Mutating a minibinder against a ubiquitin-like protein

The target is a ubiquitin-like protein from Gloeophyllaceae.

Target sequence: MTDDPPSTSASPKKPALQIQLIFQNNVIPFRVRPNTPARKFLDTALNMWHLDRGSVRFVYNGKRVREEDTPEQLGMENGDEVDVLIEQFGGSSS

Starting binder sequence: NGENEDEERERLERLFIRLFEELKRAKKNGAPYSTLRRIIRALDRVLKKMDPDIEVDWEEMLQ

The two are predicted to dock like this:
Amino acid sequence: MTDDPPSTSASPKKPALQIQLIFQNNVIPFRVRPNTPARKFLDTALNMWHLDRGSVRFVYNGKRVREEDTPEQLGMENGDEVDVLIEQFGGSSS
Amino acid sequence: NGENEDEERERLERLFIRLFEELKRAKKNGAPYSTLRRIIRALDRVLKKMDPDIEVDWEEMLQ
Repeated sequence: MTDDPPSTSASPKKPALQIQLIFQNNVIPFRVRPNTPARKFLDTALNMWHLDRGSVRFVYNGKRVREEDTPEQLGMENGDEVDVLIEQFGGSSS
Repeated sequence: NGENEDEERERLERLFIRLFEELKRAKKNGAPYSTLRRIIRALDRVLKKMDPDIEVDWEEMLQ
């Protein structure tokens, strides 16, 4: 028999990172594990902001964040920010 | 059986978006905290079903 105790005894030190995604003055404060693939929180942000994956890029510390990257692979720390930027298309080719 | 996780995930995503729009609307209309908390808990349940490894700090986001 599995009972859910009513009082919360949550672990006091979860290995979670707060990563903020920022798009045009909008912020979503995520909490993720260091080994969580970025696609999980990137997809959530896209859904919340009604953005197409192909219409934006994600940048952390000057580097493009890929779906398969993790916060630990990128060296993210608690409170770090990821910028969501409009992807430029062929109109800017030279 | 040909049922797959893609169809269920799309259902959850639509529900998540609808609940988030409801949360934004309730906050804009000055709904009491009990109403906002109910919507947040529903959002959390759906999010956990889609991606159990992520959380959103809804209270911080709604400031």

All structures and effects on binding here are computed, not measured, and may be mistaken.

Round 1 makes the binder mutations F16Y and E60D. F16, in the first helix, rests against target T44 and M48, while E60, in the third, hydrogen-bonds to target Q18 and Q20 and touches P29. The variant scores far below the start, which remains the parent sequence. The model cannot place it reliably. An added hydroxyl may suit the M48 surface poorly, or the shorter aspartate may miss the glutamines.

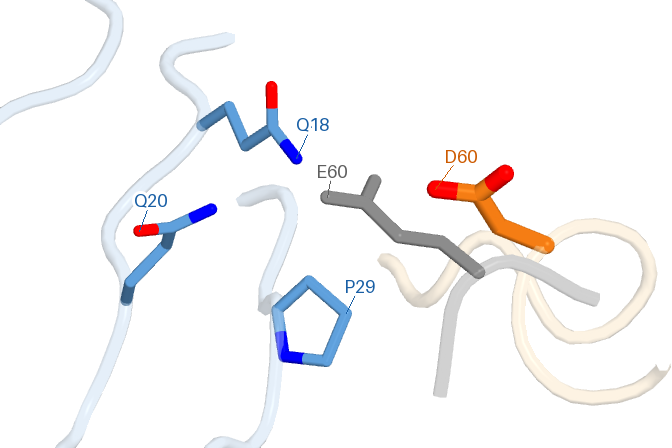
Binder E60D, overlaid on the parent pose near target Q18, Q20 and P29, with the old side chain gray, the new one orange and target residues blue. Each close-up shows one of several predicted models, with close polar atoms joined by dashes; the description keeps to bonds found in a majority of the models.

Round 2 tries F16H and D53S. Binder F16 covers target T44 and M48, and loop residue D53 only brushes target R31, V32, R33, T36 and K40. Predicted affinity is much lower. H16 keeps M48 and hydrogen-bonds to target N47 but loses T44, and S53 only grazes K40. Binder E21 also loses its bond to target H50, and binder I54 its contact with target V32. A polar ring may be a poor substitute for phenylalanine, though D53S could contribute.

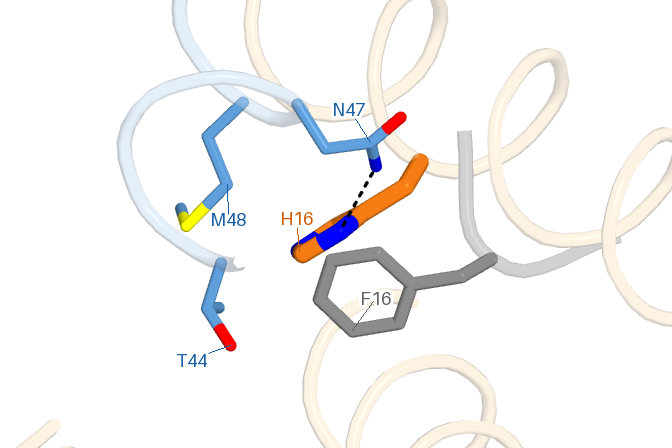
Binder F16H with target T44, N47 and M48.

Round 3 puts I54D and E55Y in the binder's strand. I54 nestles among target V32, K40, F41 and T44, and E55 pairs backbone to backbone with target R31. The variant comes out far behind in the prediction, with no dependable bound structure. Burying a charge in a largely hydrophobic pocket is the likeliest cost.

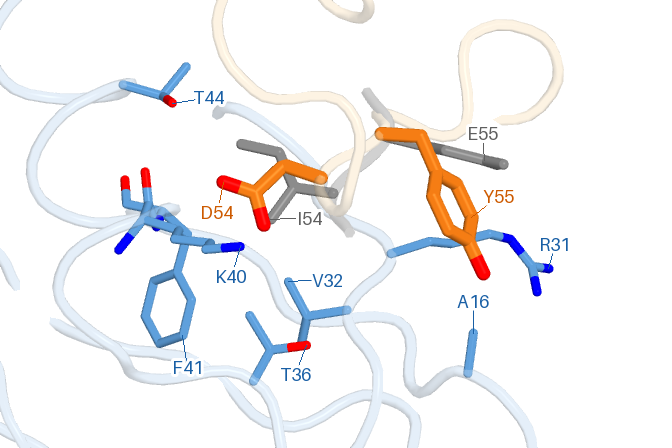
Binder I54D and E55Y with target R31, V32, K40, F41 and T44.

Round 4 combines E13Q and D51Q. Binder E13 grazes target N47, and loop residue D51 forms a salt bridge with target K40. Predicted affinity is about unchanged, so the parent sequence stays. Q13 still grazes N47, and Q51 lies against K40 without the charge pairing, suggesting that this salt bridge is dispensable.

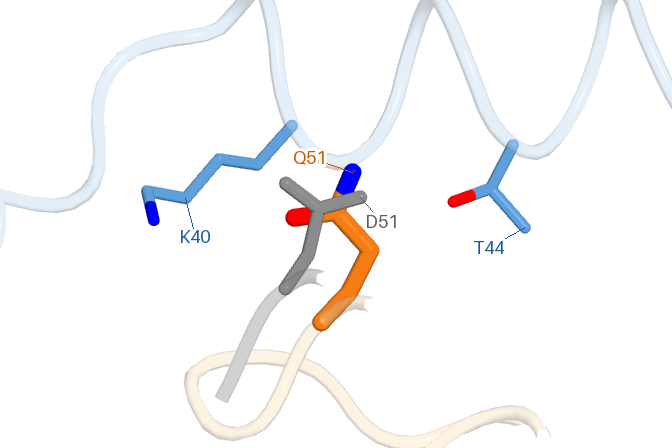
Binder D51Q with target K40 and T44.

Round 5 introduces I17A and D51A. Binder I17, in the first helix, leans on target N47, while D51 pairs with target K40. Together the mutations are predicted to boost binding, and both enter the parent sequence. The alanines make only faint contact, but binder E13 gains a backbone hydrogen bond with N47, and I54 reaches target F30. Smaller side chains may let the binder settle closer, though neither mutation can be credited alone.

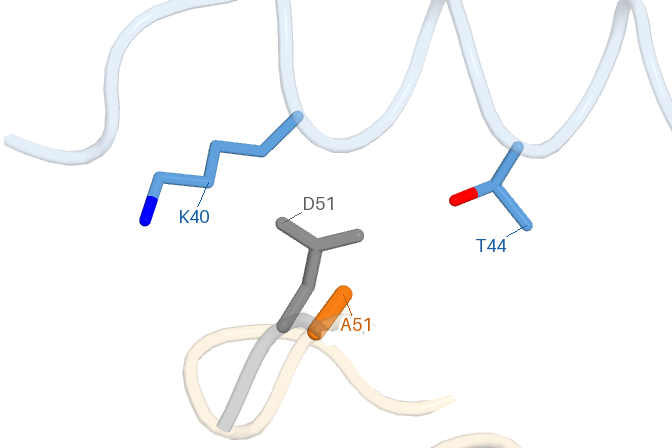
Binder D51A with target K40 and T44.

Round 6 tests E21V and E55T. Binder E21, in the first helix, hydrogen-bonds to target H50, and E55 bonds to the backbone of target R31. The variant scores level with the parent sequence and is not kept. V21 loses the H50 bond, T55 preserves the backbone pairing, and binder D57 gains contacts with target Q18 and R31, which may offset the loss.

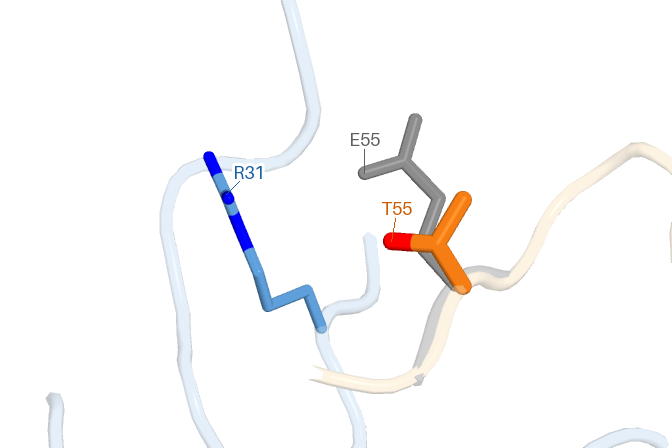
Binder E55T with target R31.

Round 7 changes the same partners of target H50 and R31, with E21L and E55Q. Predicted binding hardly moves, and the parent sequence stands. L21 has no lasting target contact, Q55 keeps the backbone bond, and D57 makes the same gains. Position 55 probably accepts these changes because its hydrogen bond uses the main chain.

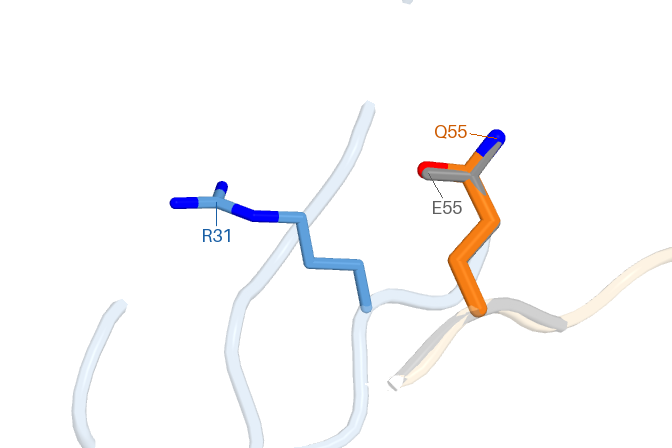
Binder E55Q with target R31.

Round 8 pairs E21I with I54L. Binder E21 bonds to target H50, and I54 fills the pocket of target F30, V32, K40, F41 and T44. By the model, this variant is far less likely to bind. L54 loses V32 and K40, I21 only skims H50, and binder E13 loses its bond to target N47. Since valine and leucine are tolerated at 21, the pocket probably needs isoleucine's particular branching.

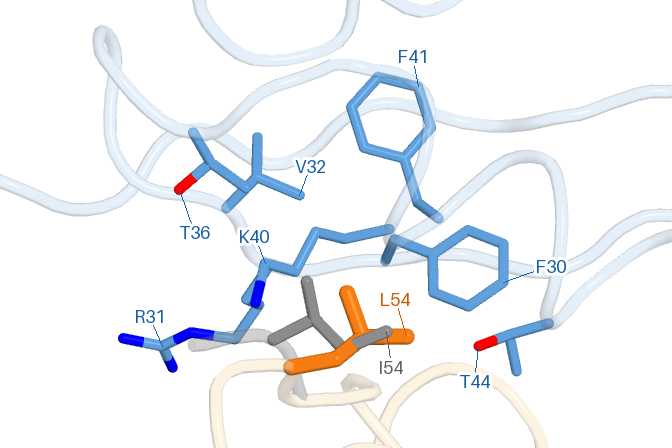
Binder I54L with target F30, V32, K40, F41 and T44.

Round 9 makes F20L and D53R. Binder F20, in the first helix, touches target M48, and D53 forms a salt bridge with target K40 in the current parent sequence. The pair is predicted to diminish binding sharply. No trustworthy structure emerges, but leucine may cover M48 less well, and arginine may be repelled by target K40 and R33.

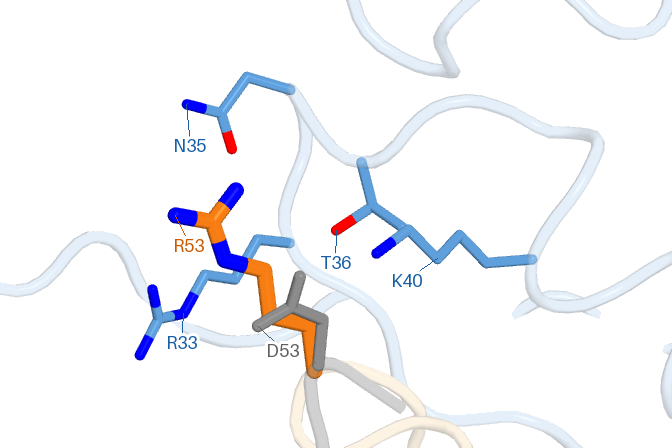
Binder D53R, overlaid on the parent pose near target R33, N35, T36 and K40.

Round 10 tries V56Y and E60N. Binder V56 sits in the strand against target I28 and F30, and E60 meets target Q18, Q20 and P29. The result scores far below the parent sequence, and its placement is uncertain. Tyrosine may be too bulky beside the paired strands, although shortening residue 60 could also matter.

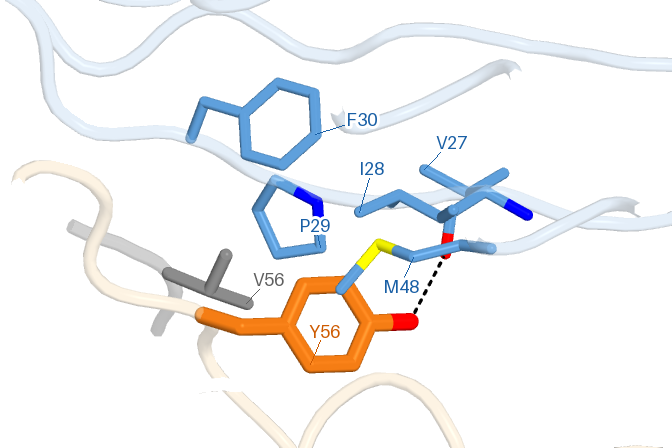
Binder V56Y with target I28, P29, F30 and M48.

Round 11 brings E21D and V46T. Binder E21 bonds to target H50, while V46, in the second helix, has no persistent target contact. Predicted affinity is higher, and both mutations join the parent sequence. D21 keeps the hydrogen bond and also rests against H50, while T46 stays off the interface. The shorter acid plausibly fits the histidine more snugly, but an indirect effect of T46 remains possible.

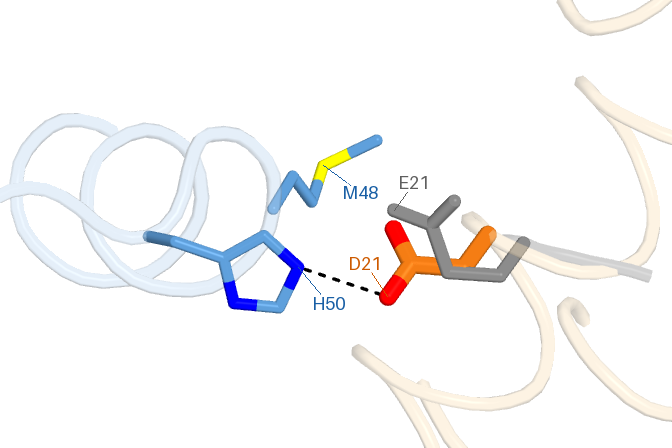
Binder E21D with target M48 and H50.

Round 12 tests M50Q and A51M. Binder M50, in the second helix, lightly touches target N47, and A51 is similarly close to target T44. The prediction is roughly a tie, and neither is kept. Q50 makes no regular contact, M51 meets target K40, and binder I54 loses T44, so gain and loss may cancel.

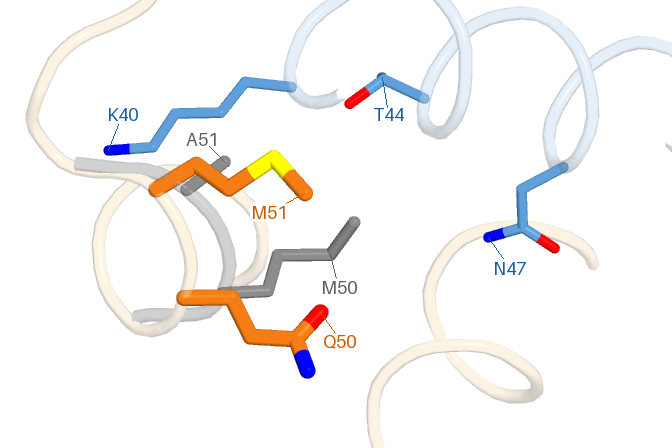
Binder M50Q and A51M with target K40, T44 and N47.

Round 13 places E60R and M61I in the third helix. Binder E60 bonds to target Q18 and Q20, M61 touches target I28, and both meet target P29. The variant scores about the same as the parent sequence, which is retained. Both new residues keep only P29, suggesting that the glutamine bonds are not essential.

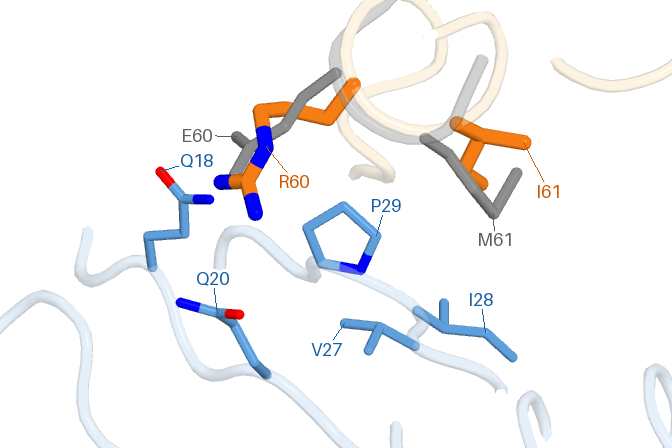
Binder E60R and M61I with target Q18, Q20, I28 and P29.

Round 14 combines E8R and W58F. Binder E8, in the first helix, has no stable target contact, and W58, in the third, lies against target M48. The variant comes out ahead in the prediction and becomes the parent sequence. F58 keeps M48 and binder M61 now reaches it too, while E60 loses its bond to target Q20. The smaller ring may allow closer packing. R8 stays off the interface, though its reversed charge could contribute.

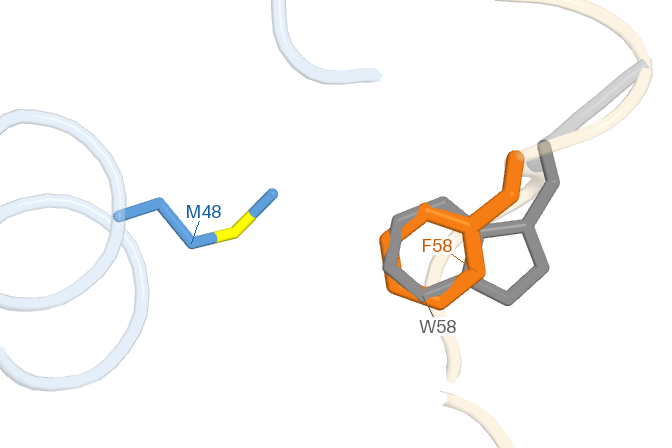
Binder W58F with target M48.

Round 15 introduces I54W and E55Y. Binder I54 occupies the pocket around target F30, V32 and F41, and E55 pairs with target R31. Predicted affinity is far lower, and the model finds no convincing arrangement. Tryptophan probably overfills the pocket, although the tyrosine is never tested separately.

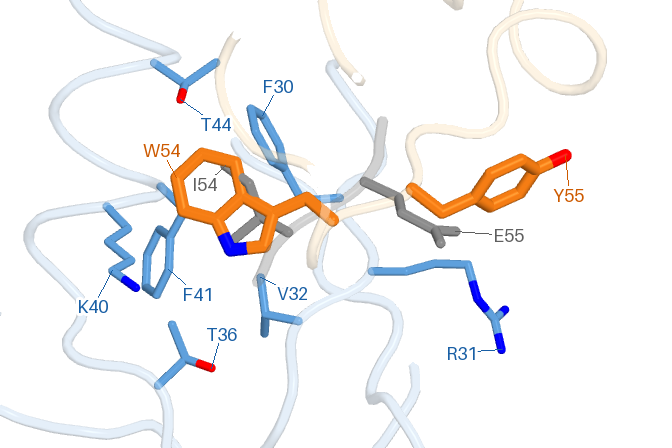
Binder I54W and E55Y with target F30, R31, V32, F41 and T44.

Round 16 makes E55F and E60Y. Binder E55 bonds to the backbone of target R31, and E60 bonds to target Q18 and touches P29. The variant scores below the parent sequence. F55 keeps the backbone bond and adds packing against R31, while Y60 keeps P29 but loses Q18. That bond is also lost without penalty in round 13, so the contacts do not clearly explain the drop.

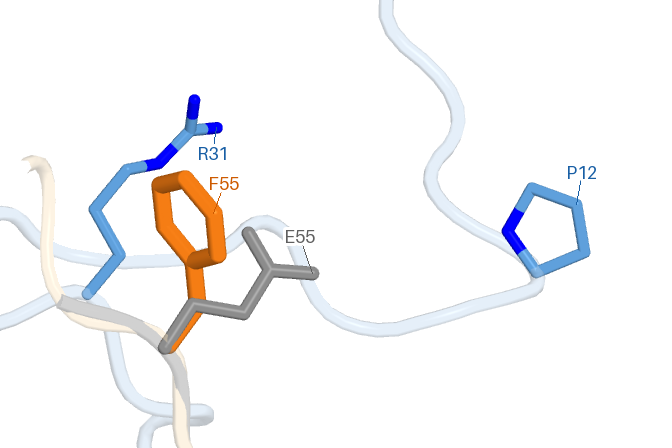
Binder E55F with target P12 and R31.

The best design comes from round 14 and carries E8R, I17A, E21D, V46T, D51A and W58F. It scores far above the start, with a confidently modelled interface.

Final binder sequence: NGENEDERRERLERLFARLFDELKRAKKNGAPYSTLRRIIRALDRTLKKMAPDIEVDFEEMLQ

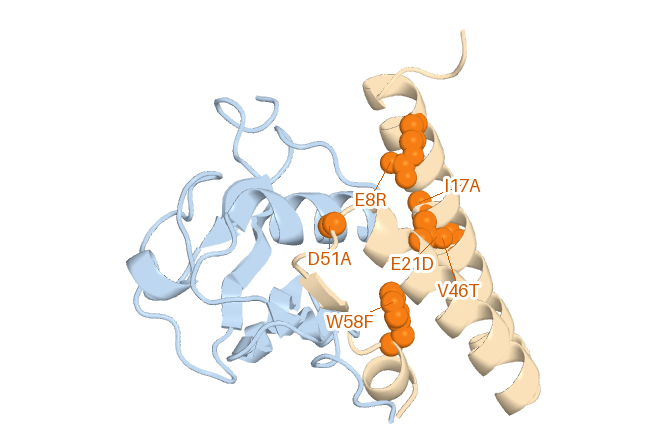
The final complex, with the target pale blue, the binder pale orange and side chains that differ from the start as orange spheres.

The predictions favor a binder whose backbone at 55 and 57 pairs with target R31 and P29, with isoleucine at 54 in the pocket of target F30, V32, K40, F41 and T44, and a compact valine at 56 against target I28 and F30. They also favor hydrophobic cover for target M48 from binder F16, F20, F58 and M61, a short acid at 21 facing target H50, and small residues at 17 and 51. Binder position 55 accepts glutamate, threonine or glutamine, and 60 accepts glutamate or arginine.

The clearest thing to avoid is a change of charge, size or branching at binder position 54. Polar rings at 16, leucine at 20, loss of the acid at 53, aromatics at 55 or 56, and aspartate, asparagine or tyrosine at 60 also accompany weaker predicted binding. Because the mutations come in pairs, each single-position preference remains an inference.